Side-chain swaps in a nanobody against a bacterial HMA domain-containing protein

The target is an HMA domain-containing protein from bacteria: MKSIVLALATALTATAAWAGEQTVIVEVTGLTCPSCPYIAADAIKSLETVQILEVDYDAAAQLARYTVTYDDDVTSAAAVATASDGFGYPGRIVGDDGS

The binder starts as this nanobody, numbered sequentially along the chain: QVQLVESGGGLVQAGGSLRLSCAASGRSISDFIVGWFRQAPGKEREIVGAIDGEGIIKYYADSVRGRVTISRDYAQNTVYLQMNSLKPEDTAVYYCAASTRDYYGDWLAEEEYDYWGQGTQVTVSS

Here is the predicted structure of the unmutated complex.
Amino acid sequence: MKSIVLALATALTATAAWAGEQTVIVEVTGLTCPSCPYIAADAIKSLETVQILEVDYDAAAQLARYTVTYDDDVTSAAAVATASDGFGYPGRIVGDDGS
Amino acid sequence: QVQLVESGGGLVQAGGSLRLSCAASGRSISDFIVGWFRQAPGKEREIVGAIDGEGIIKYYADSVRGRVTISRDYAQNTVYLQMNSLKPEDTAVYYCAASTRDYYGDWLAEEEYDYWGQGTQVTVSS
């Protein structure tokens, strides 16, 4: 009974799609104006390797959710999440803990 | 000359879906914030949603959030409004509009939109 087949099957799954690339959703609050989500977007995009794929702006809630990709060899989820803090737009990483 | 032409309106049963199109001519839709507005009989015109020139920043009004999606096709110079789970209260004339102001304007306000289509009727039967 050999574990070699399991080890090879794990290697064949190769579920790592992108070395270093991560995708997170950042919830940014304090967005009291229609221009605010753009200002926050500029701050997030200023980080090296960071790209924004989509922004869902909820004006009534004064927040937006940014779908962001980055290279985790160069920056971090924490850096992305706090990129707009200096403009008064606090951010946090969000997940599937509830809508 | 910028022109906007809506299409895709019609009669649909409650719970159904409909996709509206806004075909632009004269300039690229990448130059505008494009907004969808609606006006029900006897009511003021209201914003339904908007999409920026890059197609990244999107807004949806609370009354439709979770039921509509705005997208664009740059090759056809067209913006779409996909509406799902339609309700009788969604019955209105739907307008697309384009704003040439940059994102520092109040693009939630209809007064910021310079170009308007003629509208397309959506009727949702119960």

Every structure and binding effect described here is a computational prediction, not a measurement.

The starting design is the first reference. The swap L108I changes a CDR3 leucine that rests against target P34. Adding it to the binder is predicted to make binding weaker, so the reference stays. Isoleucine still meets P34, and the contacts do not explain the loss, though branching closer to the backbone may alter the fit.

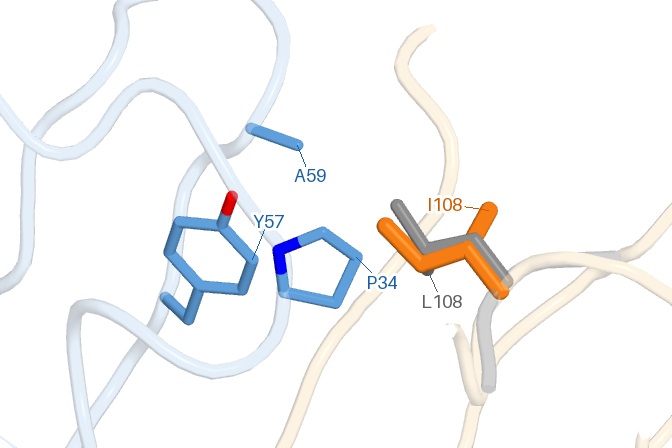
L108I beside target P34, Y57 and A59, with the old side chain gray, the new one orange and target residues blue. Dashes in these pictures mark polar contacts in a single prediction; the text goes by what most predictions agree on, which may be fewer bonds.

Next comes I33W/I56H/K58Y/D106I. Binder I33 and D106 graze target Y38 and P34, respectively. In CDR2, I56 lies against target E54 and pairs its backbone with V55, while K58 makes backbone hydrogen bonds to target V55 and Y57. The variant shows greatly reduced predicted binding. It has no reliable placement on the target. Bulkier side chains may disturb the strand pairing, but no single swap can be blamed.

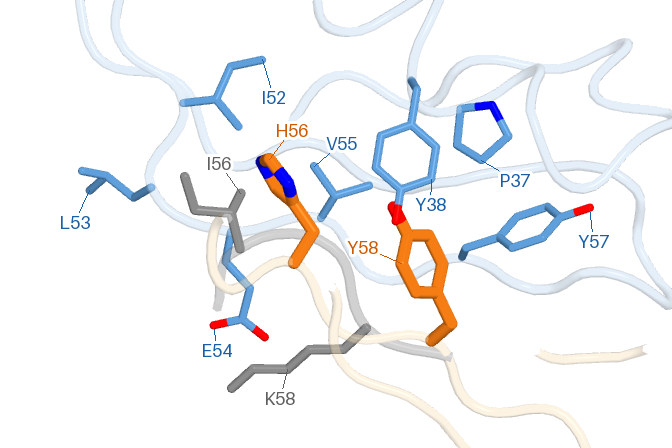
K58Y and I56H, overlaid on the reference pose, near target E54, V55 and Y57.

I56Q/Y103Q/Y104K/G105H changes I56 along with a stretch of CDR3. There Y103 contacts target Y38 and hydrogen-bonds to D42, Y104 leans on target I39, and G105 brushes target P34. With these in place, the modelled binder falls far short of the reference. Q56 adds a hydrogen bond to the target's I52 backbone, K104 forms a salt bridge with D42, and D106 settles against P34. However, the contacts with E54 and I39 go, as does the hydrogen bond from 103, and H105 finds no steady partner. The new polar bonds apparently cannot cover these losses.

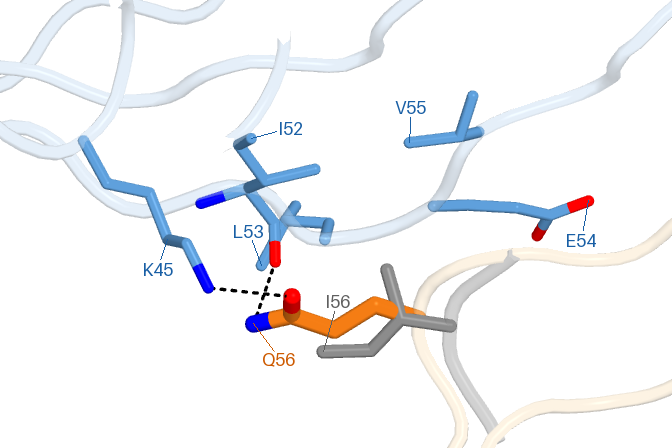
I56Q among target I52, E54 and V55.

I56V/Y104R trims the isoleucine beside target E54 and replaces the tyrosine on target I39. The predicted change in binding is an increase, and this variant becomes the reference. V56 keeps both the E54 contact and the backbone bond to V55, while R104 lies against target S35. Valine suits a strand and may be all the bulk needed here, but either swap could account for the gain.

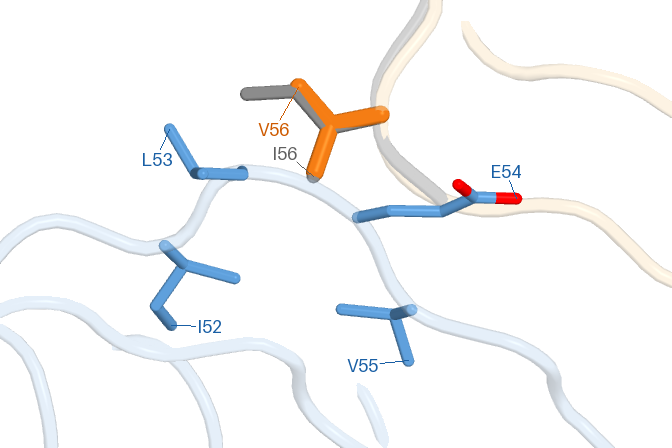
I56V beside target L53, E54 and V55.

In D52G/V56L/Y103G/L108I, binder D52 and Y103 give up side chains that meet target Y38, and the residues on target E54 and P34 change shape. Relative to the reference, it is expected to bind far worse. Both glycines only skim the target, L56 loses the backbone bond to V55, and framework R65 loses its salt bridge to target D58. I108 stays on P34 and binder I57 gains target P37, but the pairing along the target's strand seems to have loosened.

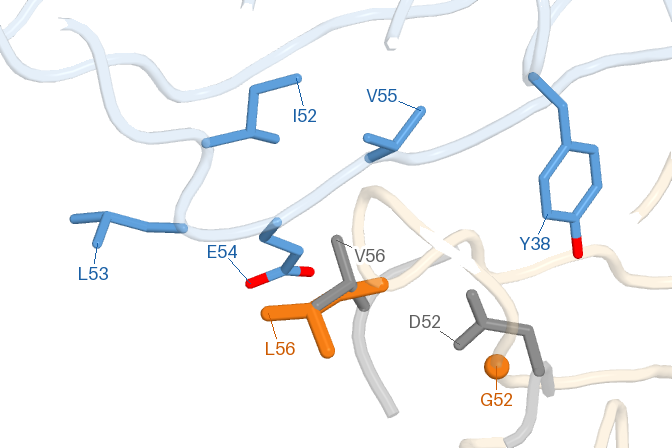
V56L and D52G near target Y38, E54 and V55.

W107D replaces a CDR3 tryptophan that touches target P34, Y38 and Y57 and hydrogen-bonds to the P34 backbone. With it introduced, predicted affinity falls sharply, and no dependable bound structure emerges. This lone swap suggests that the tryptophan is an anchor, since a short, charged aspartate cannot cover a patch of proline and aromatic rings.

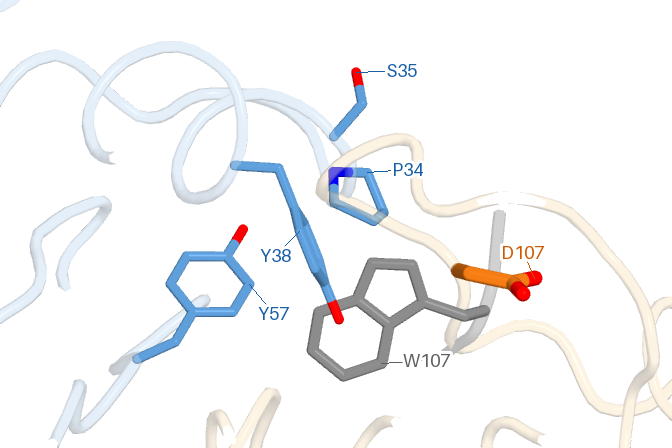
W107D, overlaid on the reference pose, with target P34, Y38 and Y57.

I57R/Y59D/D106P/L108Y alters both contacting loops. Binder I57 sits on target Y38 and V55, and Y59 on target Y57 and A59, while D106 and L108 border target P34. These swaps are expected to make binding much weaker. The binder's position becomes uncertain. Charges on largely nonpolar patches are a plausible cause, though the proline could also distort CDR3.

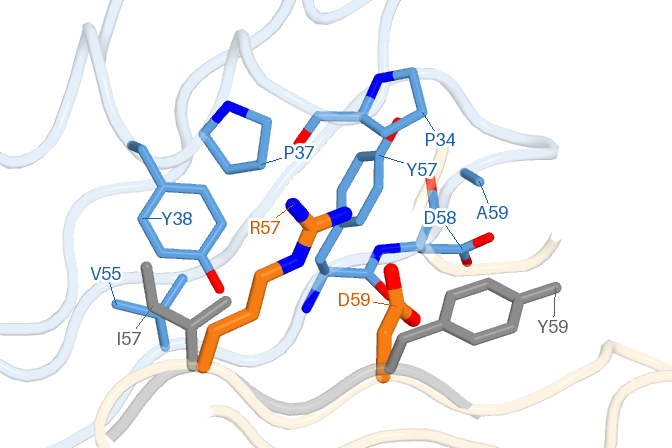
I57R and Y59D, overlaid on the reference pose, near target Y38, V55, Y57 and A59.

I57V/Y59F/G105N/L108Q revisits the CDR2 residues on target Y38, V55, Y57 and A59, and changes G105 and L108 beside target P34. The variant shows much poorer computed binding, with no trustworthy docking arrangement. The CDR2 swaps are chemically mild, so the polar side chains near P34 are tempting suspects, but the effects cannot be separated.

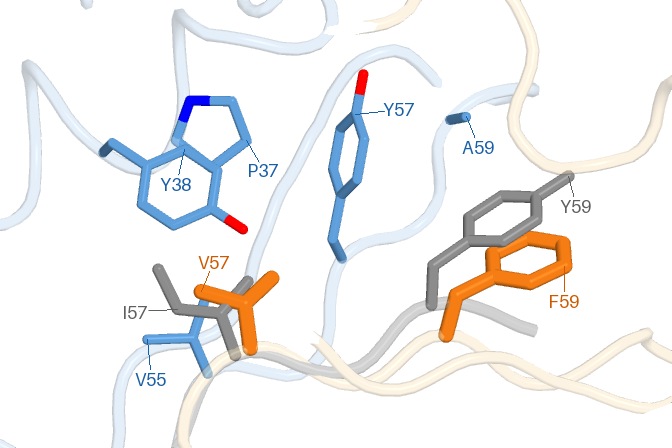
I57V and Y59F with target Y38, V55, Y57 and A59.

K58L/Y103T/W107I/L108W changes the lysine whose backbone pairs with target V55 and Y57, the tyrosine on target Y38, and both residues gripping target P34. So modified, the binder is predicted to trail the reference badly. The modelled complex is too uncertain to read contacts from. Losing W107 may be enough to explain this, and a tryptophan one position along does not rescue the combination.

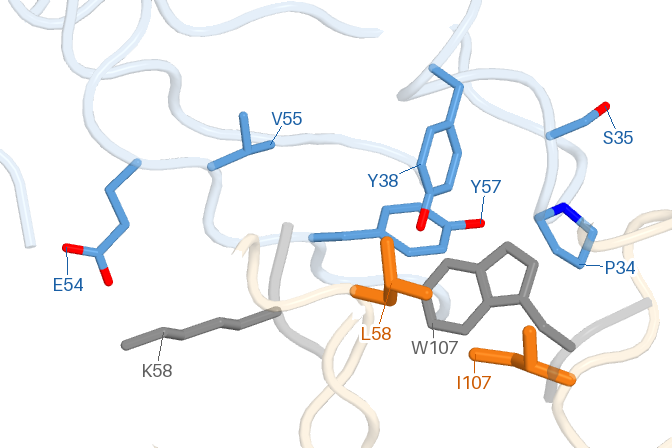
K58L and W107I, overlaid on the reference pose, near target P34, Y38, V55 and Y57.

I57F changes only the CDR2 isoleucine on target Y38 and V55. The predicted effect on binding is a gain, and the swap is carried forward. F57 keeps both partners and also reaches target P37 and A41, although binder D52 loses its contact with Y38. The flat ring probably fills the nonpolar space between the target's helix and strand more completely.

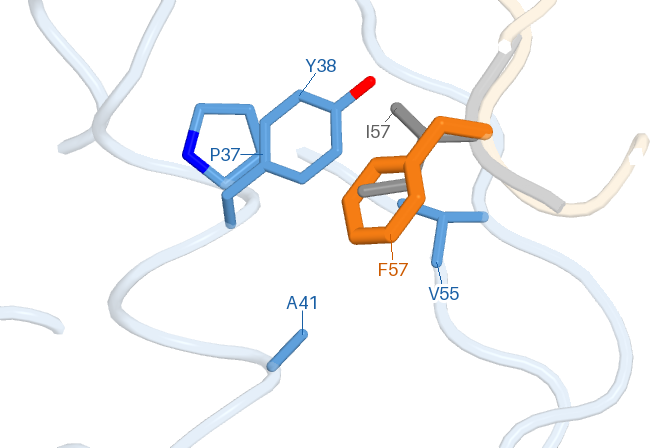
I57F among target P37, Y38, A41 and V55.

V34N/Y103S/L108I/A109G changes Y103, which now lies on target S35 and Y38, and L108 on target P34. Binder V34 and A109 have no steady target contact. This variant is predicted to bind better than the reference, and replaces it. S103 still meets Y38, I108 still meets P34, and N34 and G109 stay clear of the target. The unchanged R104 gains contact with Y38 and a salt bridge to target D42, perhaps because serine leaves it room. L108I was unfavorable alone in the starting design, so it may be either a passenger here or helpful only in context.

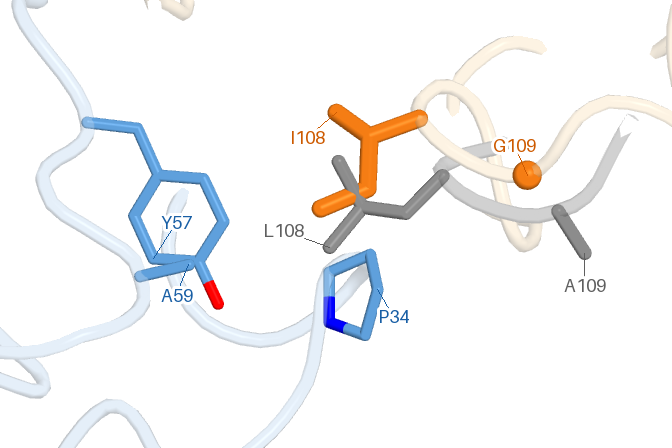
L108I and A109G near target P34, Y57 and A59.

I108A shortens the side chain on target P34. With this swap, modelled affinity drops steeply. Alanine no longer holds P34, binder W107 loses both its packing and its hydrogen bond there, and binder Y59 comes off target A59. Position 108 therefore seems to brace its neighbors as well as touching the target itself.

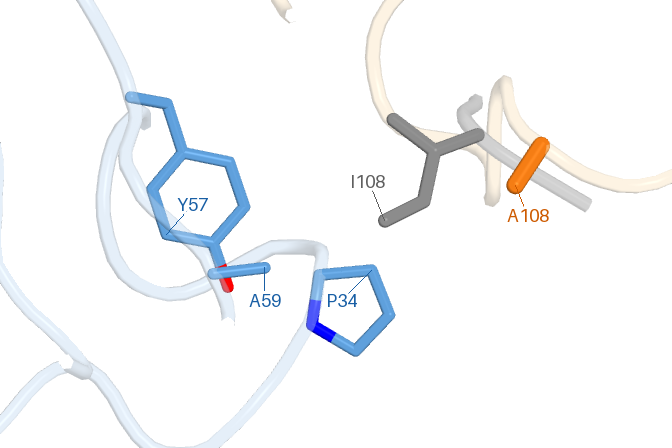
I108A with target P34, Y57 and A59.

V56F/F57Y/K58L/G105E rewrites the CDR2 strand. V56 now touches target L53 and E54, F57 sits between the target's helix and strand, and K58 contacts E54 alongside its backbone bonds. G105 grazes target P34 and S35. These swaps are expected to weaken binding greatly. The prediction offers no convincing placement. Crowding at 56 or a buried hydroxyl at 57 could be responsible, but neither is tested alone.

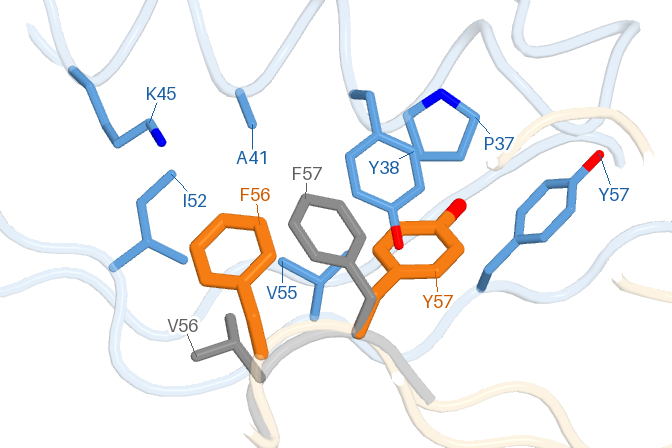
V56F and F57Y, overlaid on the reference pose, near target P37, Y38, A41 and V55.

F57W enlarges the ring that lies on target P37, Y38, A41 and V55. The variant shows a large loss of predicted binding. W57 keeps all those partners, and the visible damage is elsewhere: binder W107 loses its hold on target P34 and Y57, gaining only a hydrogen bond to Y38. The larger ring probably shifts the binder enough to unseat that anchor.

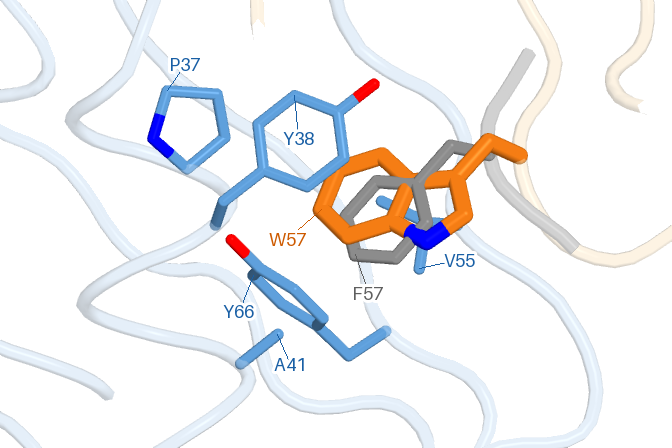
F57W among target P37, Y38, A41 and V55.

D102G/S103Y/R104Y/I108L restores the original residues at 103, 104 and 108, and changes D102, which has no steady target contact. In the reference, S103 and R104 meet target Y38, R104 pairs with target D42, and I108 touches target P34. The modelled binder falls well behind the reference. Y103 and L108 keep those positions' contacts, but Y104 leaves Y38 and offers D42 only a hydrogen bond. Losing the salt bridge may matter, as may extra flexibility from G102.

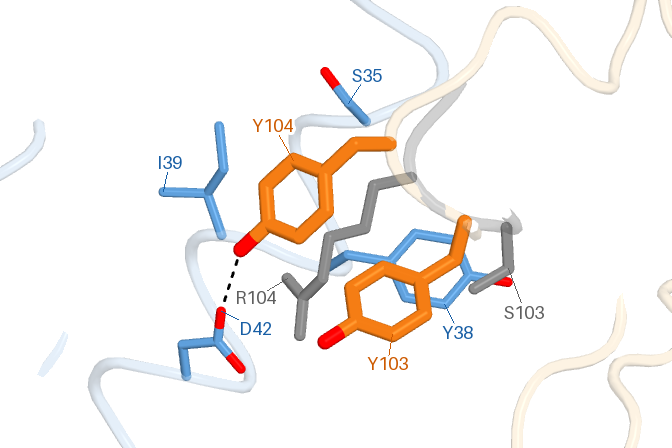
R104Y and S103Y near target S35, Y38, I39 and D42.

Y59G removes the CDR2 ring that covers target Y57 and A59. The computed change in binding is a large decrease. Glycine scarcely reaches Y57, and binder W107 again parts from target P34 and Y57. Binder Y59, W107 and I108 appear to work as a cluster whose members support one another.

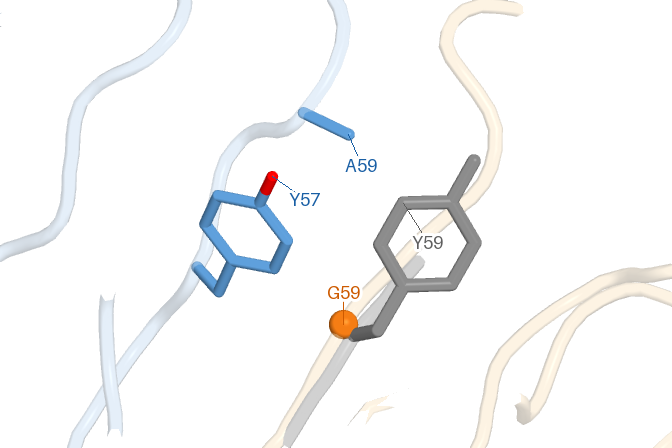
Y59G beside target Y57 and A59.

G53R/V56I/F57I/R104G changes a binder glycine with no steady target contact, the valine on target L53 and E54, the ring between helix and strand, and the arginine on target Y38 and D42. It is predicted to bind worse than the reference. R53 finds no partner, I56 loses L53, I57 loses target P37 and A41, and G104 merely brushes target S35. The backbone bond to target V55 survives, which may be why the decline is not steeper.

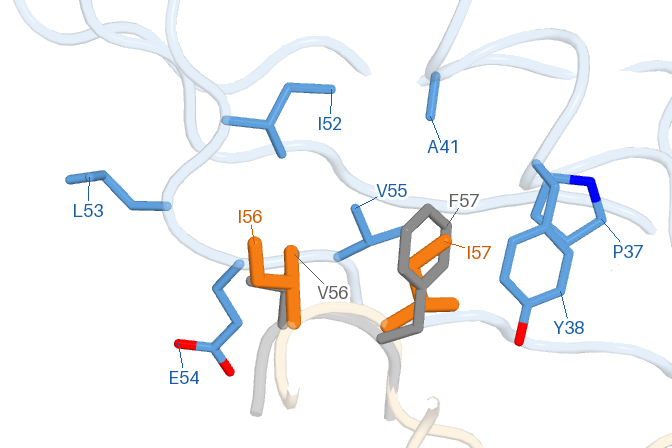
F57I and V56I near target P37, Y38, A41, E54 and V55.

F57N/Y59L/S103D/I108L replaces the CDR2 rings on target Y38 and Y57, the serine beside Y38, and the isoleucine on target P34. With these introduced, expected affinity falls a long way, and the binder has no well-defined position. Losing both rings probably strips away much of the nonpolar contact, and D103 may also be repelled by target D42.

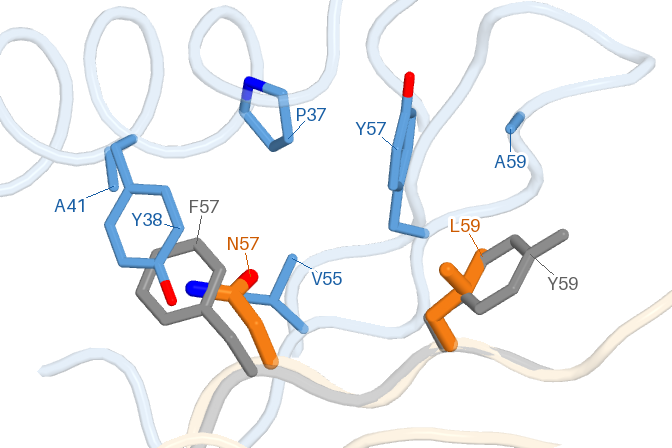
F57N and Y59L, overlaid on the reference pose, near target Y38, V55, Y57 and A59.

V56S/W107F changes the valine on target L53 and E54 and the tryptophan spanning target P34, Y38 and Y57. The pair is predicted to make binding far weaker. No credible bound arrangement is found. Phenylalanine is smaller than tryptophan and has no ring NH to donate a hydrogen bond, while serine favors a strand less than valine does, so either could contribute.

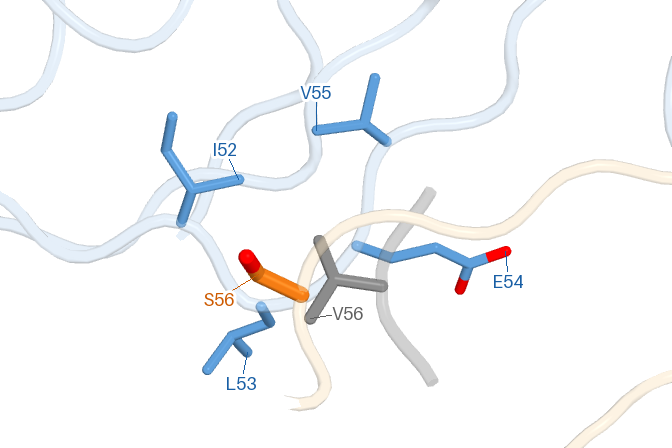
V56S beside target L53, E54 and V55.

The best design overall carries V34N/I56V/I57F/Y103S/Y104R/L108I/A109G. It is predicted to bind far better than the starting nanobody, and its interface is modelled with confidence.

Its sequence is: QVQLVESGGGLVQAGGSLRLSCAASGRSISDFINGWFRQAPGKEREIVGAIDGEGVFKYYADSVRGRVTISRDYAQNTVYLQMNSLKPEDTAVYYCAASTRDSRGDWIGEEEYDYWGQGTQVTVSS

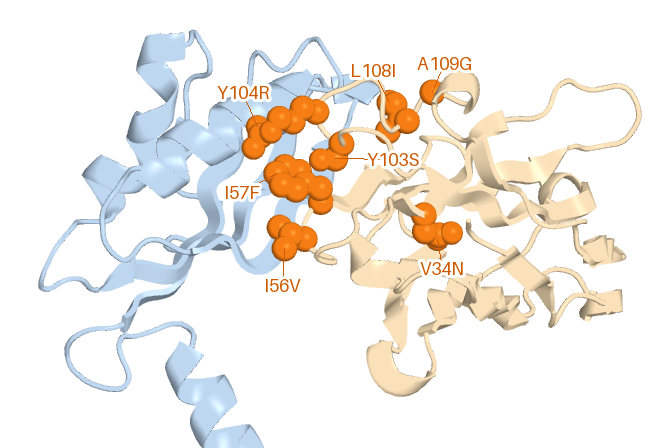
The final complex, with the target pale blue, the binder pale orange and side chains that differ from the start as orange spheres.

The predictions favor a binder that pairs a strand with this target and covers the nonpolar surface next to it. The backbones of binder V56 and K58 bond to target V55 and Y57, with a compact, branched side chain suiting position 56. At 57, phenylalanine does best against target P37, Y38, A41 and V55, whereas isoleucine reaches less and tryptophan seems too large. Target P34, Y57 and A59 call for a cluster of tyrosine at binder position 59, tryptophan at 107 and isoleucine or leucine at 108.

At the edges, the favored design sets arginines against target acids. Binder R104, next to a small residue at 103, pairs with D42, though its benefit is never isolated. Framework R65 pairs with target D56 and D58, but is never swapped, and neither is binder D62, which sits near the like charge of D58.

The predictions argue against shrinking binder positions 59 or 108, replacing W107, enlarging F57, or trading nonpolar contact for charge. They also favor judging a swap by the whole interface, because a residue can keep all its own contacts and still dislodge an anchor elsewhere.